# Nanobody interface with a carrier domain-containing protein

The site on this carrier domain-containing protein poses a mixed chemical problem. Its largely helical surface presents phenylalanine, methionine and alanine side chains beside serine, aspartate and arginine, so a binder has to cover nonpolar surface without stranding polar groups away from water.

Target sequence: MTNDDVRARVREFLAPQLNGQPLADSDDFFALGYVNSLFAMQLALFVEKEFAFALGPADMDFDNFRTVDGLVRLVTSRTAATA

Starting nanobody (VHH): QVQLVESGGALVQPGGSLRLSCAASGFTVRDYNMRWYRQAPGKEREWVAAILGFPGYLTYEDSVKGRFTISRDDARNTVYLQMNSLKPEDTAVYYCAAGSPSDWSGFKSESSVDHWGQGTQVTVSS

All structures and outcomes here are computed, and none has been checked by experiment. Numbering runs sequentially along each chain and follows no antibody scheme. Each design is built on, and compared with, the template, meaning the best design so far.

## CDR2 and CDR3 around target Met60 and Phe62

The first design changes binder Gly56 to Val, at a CDR2 position that only grazes target Met60. The modelled interaction gets much weaker, and the starting nanobody remains the template. The variant has no reliable placement on the target. Since glycine contributes so little contact, the loop may need its backbone freedom or its small size.

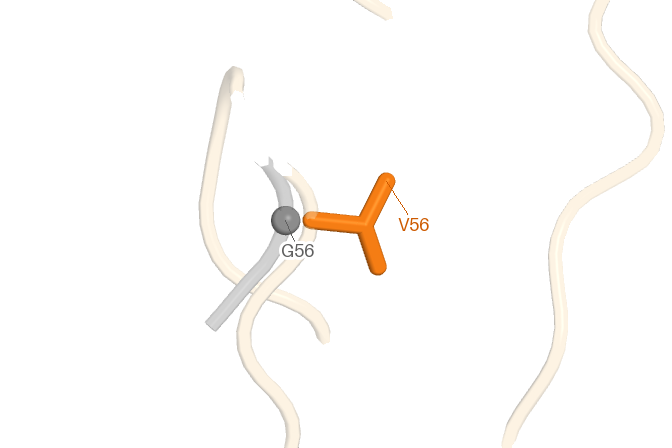
Gly56 to Val, with no target residue near enough to draw; close-ups show old side chains in gray, new ones in orange and target residues in blue. In every panel, a dashed line is a polar contact in that particular model; the discussion ignores those that don't recur across predictions.

Two CDR3 substitutions come together next, Ser102 to Arg and Phe107 to Asp. The serine lightly touches target Ser37, and the phenylalanine brushes target Phe62. The result is a far weaker modelled interaction, with no dependable binding geometry. A carboxylate beside the target's aromatic ring is plausibly costly, although the bulky arginine could also contribute.

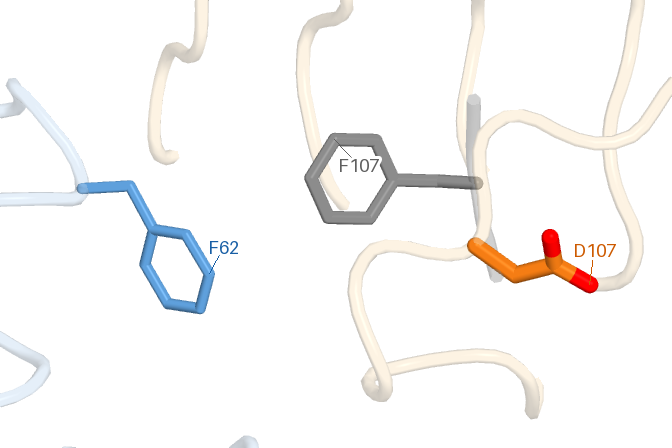
Phe107 to Asp, overlaid on the template's pose beside target Phe62.

Another design combines binder Leu52 to Ile with Trp104 to Asn. Leu52 rests against target Phe62, while Trp104 lies across target Phe30, Ser37, Ala40 and Phe62 and hydrogen-bonds to Ser37. The modelled interaction weakens, and the new contacts are uncertain. Asparagine probably cannot cover the surface that the indole does, but its effect cannot be separated from the altered branching at position 52.

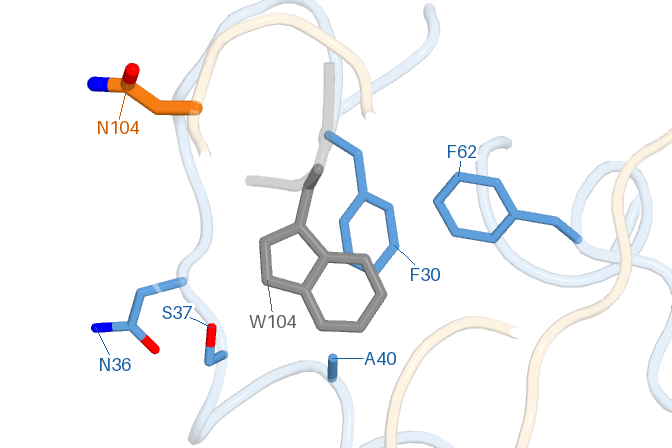
Trp104 to Asn, overlaid on the template's pose with target Phe30, Asn36, Ser37, Ala40 and Phe62.

Binder Leu58 to Tyr alters a residue that leans on target Met60 and forms backbone-to-backbone hydrogen bonds with target Met60 and Phe62. The strength of the modelled interaction is essentially unchanged, so the template keeps leucine. Tyrosine preserves those contacts, meets target Asp61 and hydrogen-bonds to the backbone of target Ala58, but binder Lys65 loses its salt bridge to Asp61. The gains and the loss may cancel, while the backbone pairing works with either side chain.

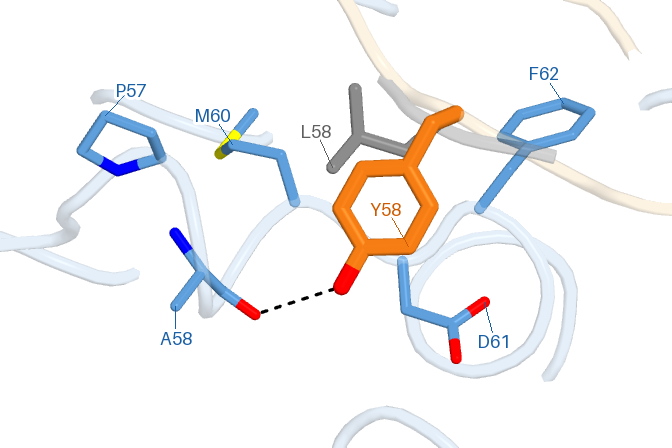
Leu58 to Tyr, with target Pro57, Ala58, Met60, Asp61 and Phe62.

## The Ser37 edge of the target and the CDR2 loop

In CDR3, Pro101 to Glu is paired with Ser102 to Tyr. The proline's backbone hydrogen-bonds to target Ser37, which the binder serine only just reaches. This pair weakens the modelled interaction and leaves the binding mode unresolved. A new charge and a large ring may fit poorly at this edge, though neither is tested alone here.

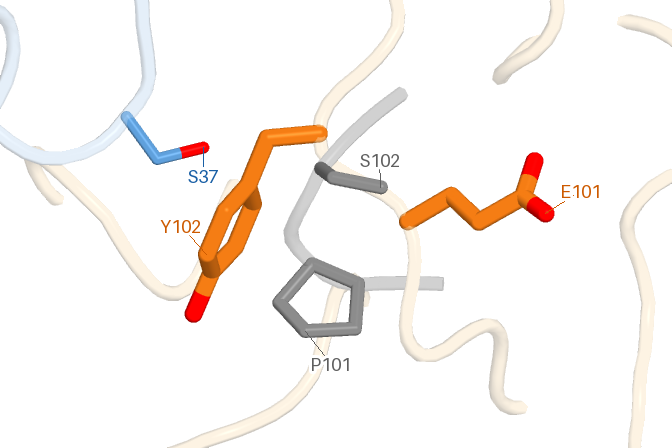
Pro101 to Glu and Ser102 to Tyr, overlaid on the template's pose near target Ser37.

Binder Gly56 to Glu comes with Tyr57 to His. Whereas the glycine skims target Met60, the tyrosine sits among target Ala40, Met60, Phe62 and Phe65 and hydrogen-bonds to the Ala40 backbone. The modelled interaction becomes much weaker, and no trustworthy complex emerges. Histidine is smaller and more polar, so it may fill this nonpolar pocket badly, but losing the glycine could be enough, as the valine design suggests.

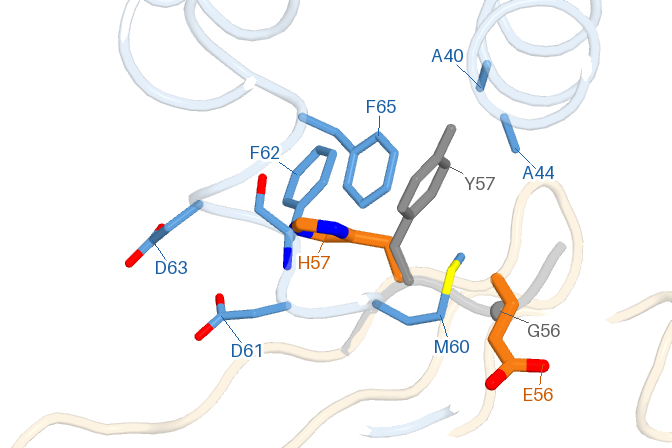
Gly56 to Glu and Tyr57 to His, overlaid on the template's pose with target residues including Ala40, Met60, Phe62 and Phe65.

Leu52 to Tyr and Gly56 to Trp put aromatic rings into CDR2, replacing a residue in contact with target Phe62 and one at the fringe of target Met60. A large weakening of the modelled interaction follows, without a credible docked arrangement. Crowding is a reasonable inference. Every replacement of Gly56 so far fares badly, whatever its chemistry, although only valine isolates the position.

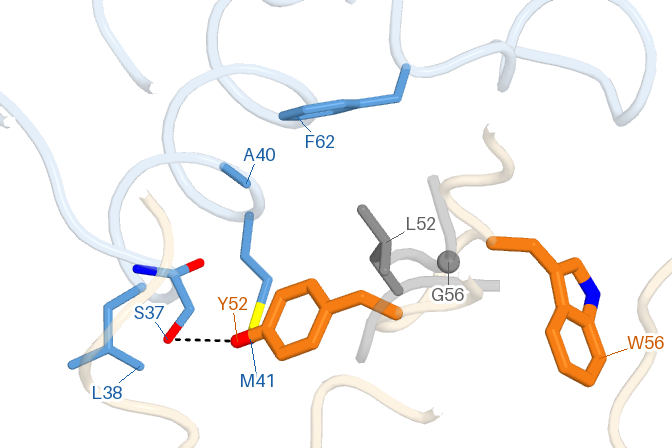
Leu52 to Tyr and Gly56 to Trp, with target Ser37, Leu38, Ala40, Met41 and Phe62.

Binder Ser102 to Asp changes a side chain that makes only marginal contact with target Ser37. The modelled interaction gets stronger, and this design becomes the template. Asp102 hydrogen-bonds to Ser37, probably because its short carboxylate reaches a little farther than serine and is a good acceptor. In this template, binder Trp104 still covers Ser37 but no longer hydrogen-bonds to it.

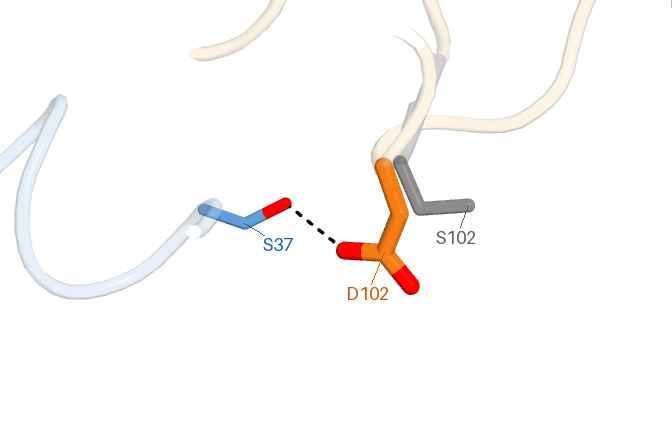
Ser102 to Asp, beside target Ser37.

## The nonpolar face between target Phe30 and Phe65

With Asp102 in place, binder Phe54 to Val is combined with Leu58 to Met. Phe54 lies against target Met41, and Leu58 touches target Met60 while pairing with the target backbone. The modelled interaction is far weaker, and the nanobody's position is uncertain. The contacts do not clearly explain so large an effect, since both replacements remain nonpolar and methionine can make the same backbone bonds.

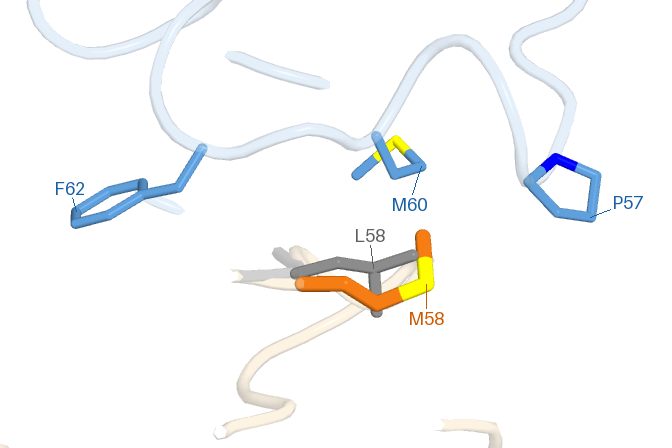
Leu58 to Met, overlaid on the template's pose with target Pro57, Met60 and Phe62.

The next design carries binder Tyr57 to Arg and Trp104 to His. The tyrosine occupies the pocket of target Ala40, Met60, Phe62 and Phe65, and the tryptophan covers target Phe30, Ser37, Ala40 and Phe62. Together the substitutions greatly weaken the modelled interaction. New contacts cannot be assigned, but trading two large rings for a charged chain and a small polar ring probably leaves hydrophobic surface poorly covered.

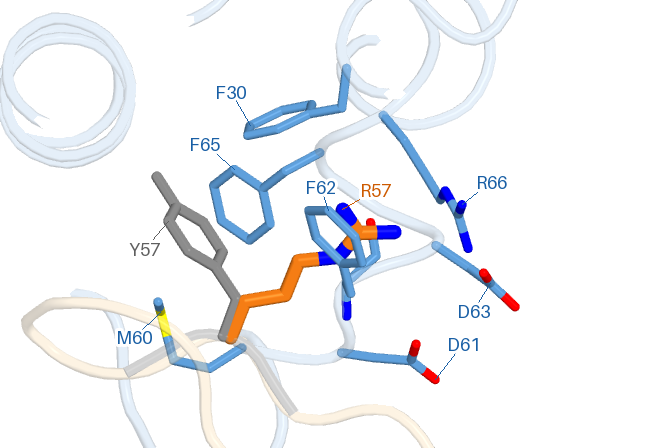
Tyr57 to Arg, overlaid on the template's pose with target residues including Phe30, Met60, Phe62 and Phe65.

Binder Trp104 to Leu is a single substitution of the indole that spans target Phe30, Ser37, Ala40 and Phe62. The modelled interaction weakens sharply, with no settled pose. Leucine is nonpolar too, so hydrophobicity alone appears insufficient. This patch probably calls for the broad, flat surface of tryptophan.

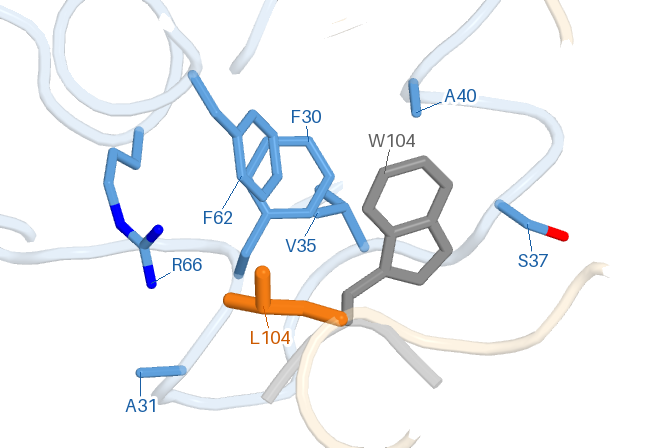
Trp104 to Leu, with target residues including Phe30, Ser37, Ala40 and Phe62.

Binder Tyr57 to Asp is joined by Ser105 to Lys. Tyr57 fills its pocket between target Ala40, Met60, Phe62 and Phe65, and Ser105 sits against target Ala31. Here the modelled interaction gets much weaker, and the complex is poorly defined. Burying a carboxylate among nonpolar side chains is a likely penalty, though the long lysine may add its own.

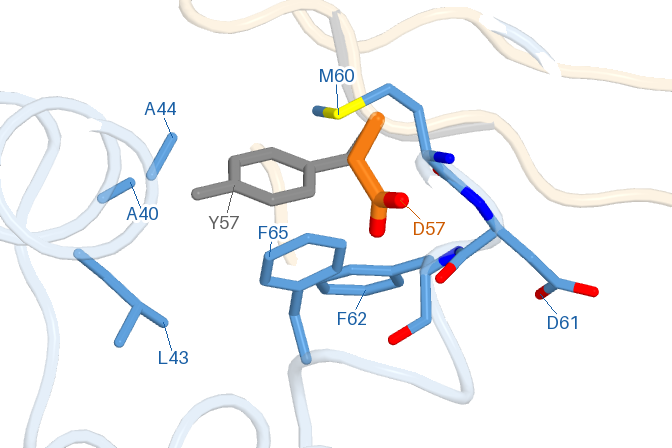
Tyr57 to Asp, overlaid on the template's pose with target residues including Ala40, Met60, Phe62 and Phe65.

Binder Phe107 to Leu replaces a ring that, in the current template, rests on target Phe62. The outcome is a much weaker modelled interaction with no reliable geometry. Because this substitution stands alone, it suggests that position 107 needs the reach or flat face of an aromatic ring.

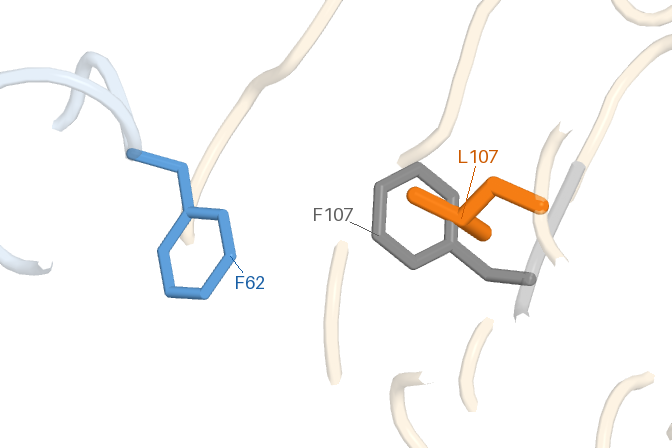
Phe107 to Leu, beside target Phe62.

Binder Phe54 to Arg and Phe107 to Tyr change the rings that contact target Met41 and Phe62, respectively. The modelled interaction strengthens, and both substitutions enter the template. Tyr107 keeps the Phe62 contact and adds a hydrogen bond to target Arg66, while Arg54 finds no lasting partner on the target. Elsewhere, binder Pro55 now meets target Met41, and binder Tyr57 reaches target Phe30. Adding a hydroxyl while retaining the ring is an attractive explanation, but the shifted CDR2 contacts may matter too.

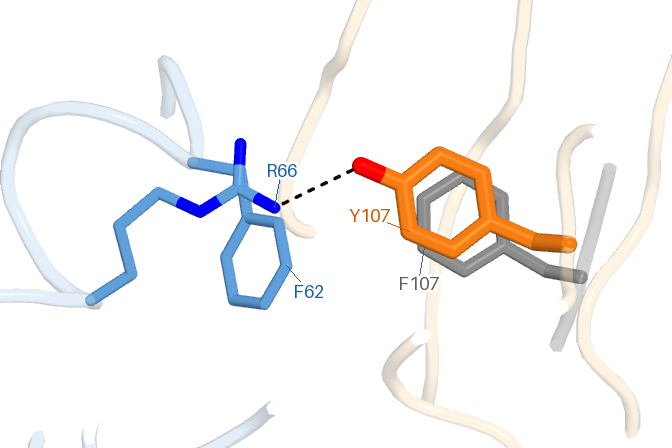
Phe107 to Tyr, with target Phe62 and Arg66.

## Along the target helix from Ser37 to Ala44

On this template, binder Pro55 to Ile accompanies Ser105 to Tyr. The proline contacts target Met41, and the serine contacts target Ala31. The modelled interaction comes out far weaker, with no convincing placement. Proline may hold CDR2 in shape, or tyrosine may be too large for the space beside Ala31; this design cannot distinguish the two.

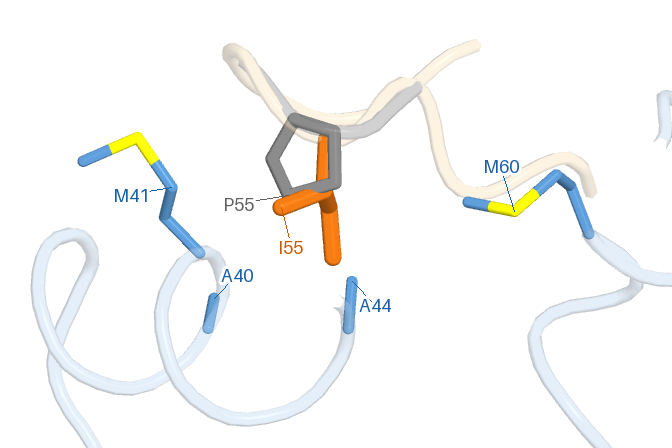
Pro55 to Ile, overlaid on the template's pose with target Ala40, Met41, Ala44 and Met60.

Binder Asp102 to Tyr replaces a residue that now hydrogen-bonds to both the backbone and the side chain of target Ser37. This makes the modelled interaction much weaker and leaves its contacts undetermined. A bulky phenol presumably cannot reproduce the compact bonding of the carboxylate, which also fits the earlier paired design containing Tyr102.

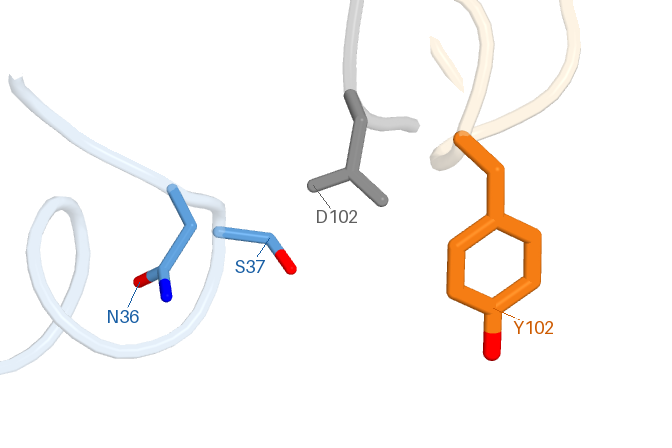
Asp102 to Tyr, overlaid on the template's pose with target Asn36 and Ser37.

Binder Tyr57 to Phe is paired with Pro101 to Ile. The tyrosine touches target Phe30, Ala40, Met60, Phe62 and Phe65 and hydrogen-bonds to the Ala40 backbone, while the proline now only grazes target Ser37. The modelled interaction gets much stronger, and both substitutions are kept. Phe57 retains the ring contacts without the hydrogen bond, and Ile101 settles against Ser37. The hydroxyl may cost more to bury than its bond repays, and isoleucine may close the edge more snugly, but their shares are unknown.

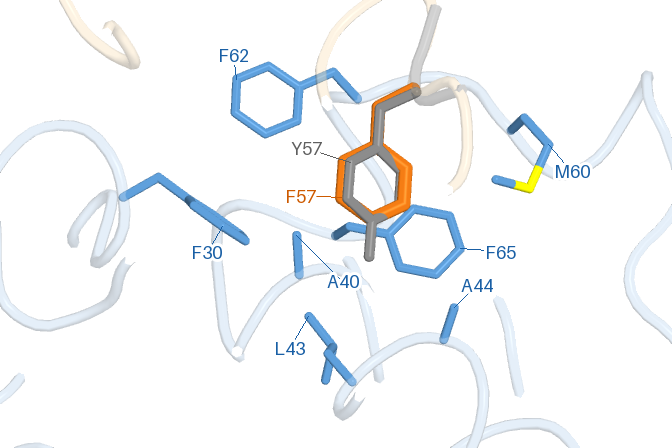
Tyr57 to Phe, with target Phe30, Ala40, Leu43, Ala44, Met60, Phe62 and Phe65.

## The whole interface

The best design of the series carries Phe54 to Arg, Tyr57 to Phe, Pro101 to Ile, Ser102 to Asp and Phe107 to Tyr. Its interface is confidently predicted, and its modelled interaction is much stronger than that of the starting nanobody.

Best design: QVQLVESGGALVQPGGSLRLSCAASGFTVRDYNMRWYRQAPGKEREWVAAILGRPGFLTYEDSVKGRFTISRDDARNTVYLQMNSLKPEDTAVYYCAAGSIDDWSGYKSESSVDHWGQGTQVTVSS

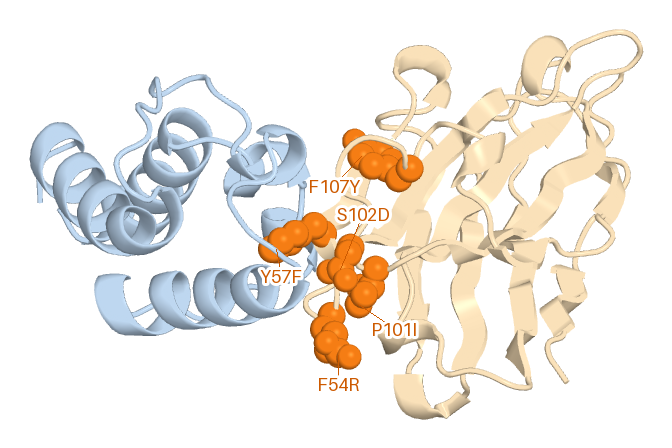
The whole final complex, with the target in pale blue, the binder in pale orange and side chains that differ from the start as orange spheres.

The predictions favor a binder that surrounds target Phe62 with nonpolar side chains: phenylalanine at 57 in the pocket, tryptophan at 104 across the adjoining patch, and Leu52 alongside. Binder Pro55 covers target Ala40, Met41 and Ala44, and position 58, as leucine or tyrosine, pairs with the target backbone.

Around this core they favor well-placed polar partners, with binder Asp102 bonding to target Ser37, binder Tyr107 to target Arg66, and framework Lys65 to target Asp63. Binder Ile101 and Ser105 rest against target Ser37 and Ala31, respectively, while position 54 need not make steady contact.

The clearest predicted liabilities in the binder are valine in place of Gly56, leucine in place of the rings at 104 or 107, and tyrosine in place of Asp102. Paired substitutions also argue, less directly, against other side chains at 56 and against charged or small polar residues at 57 and 104.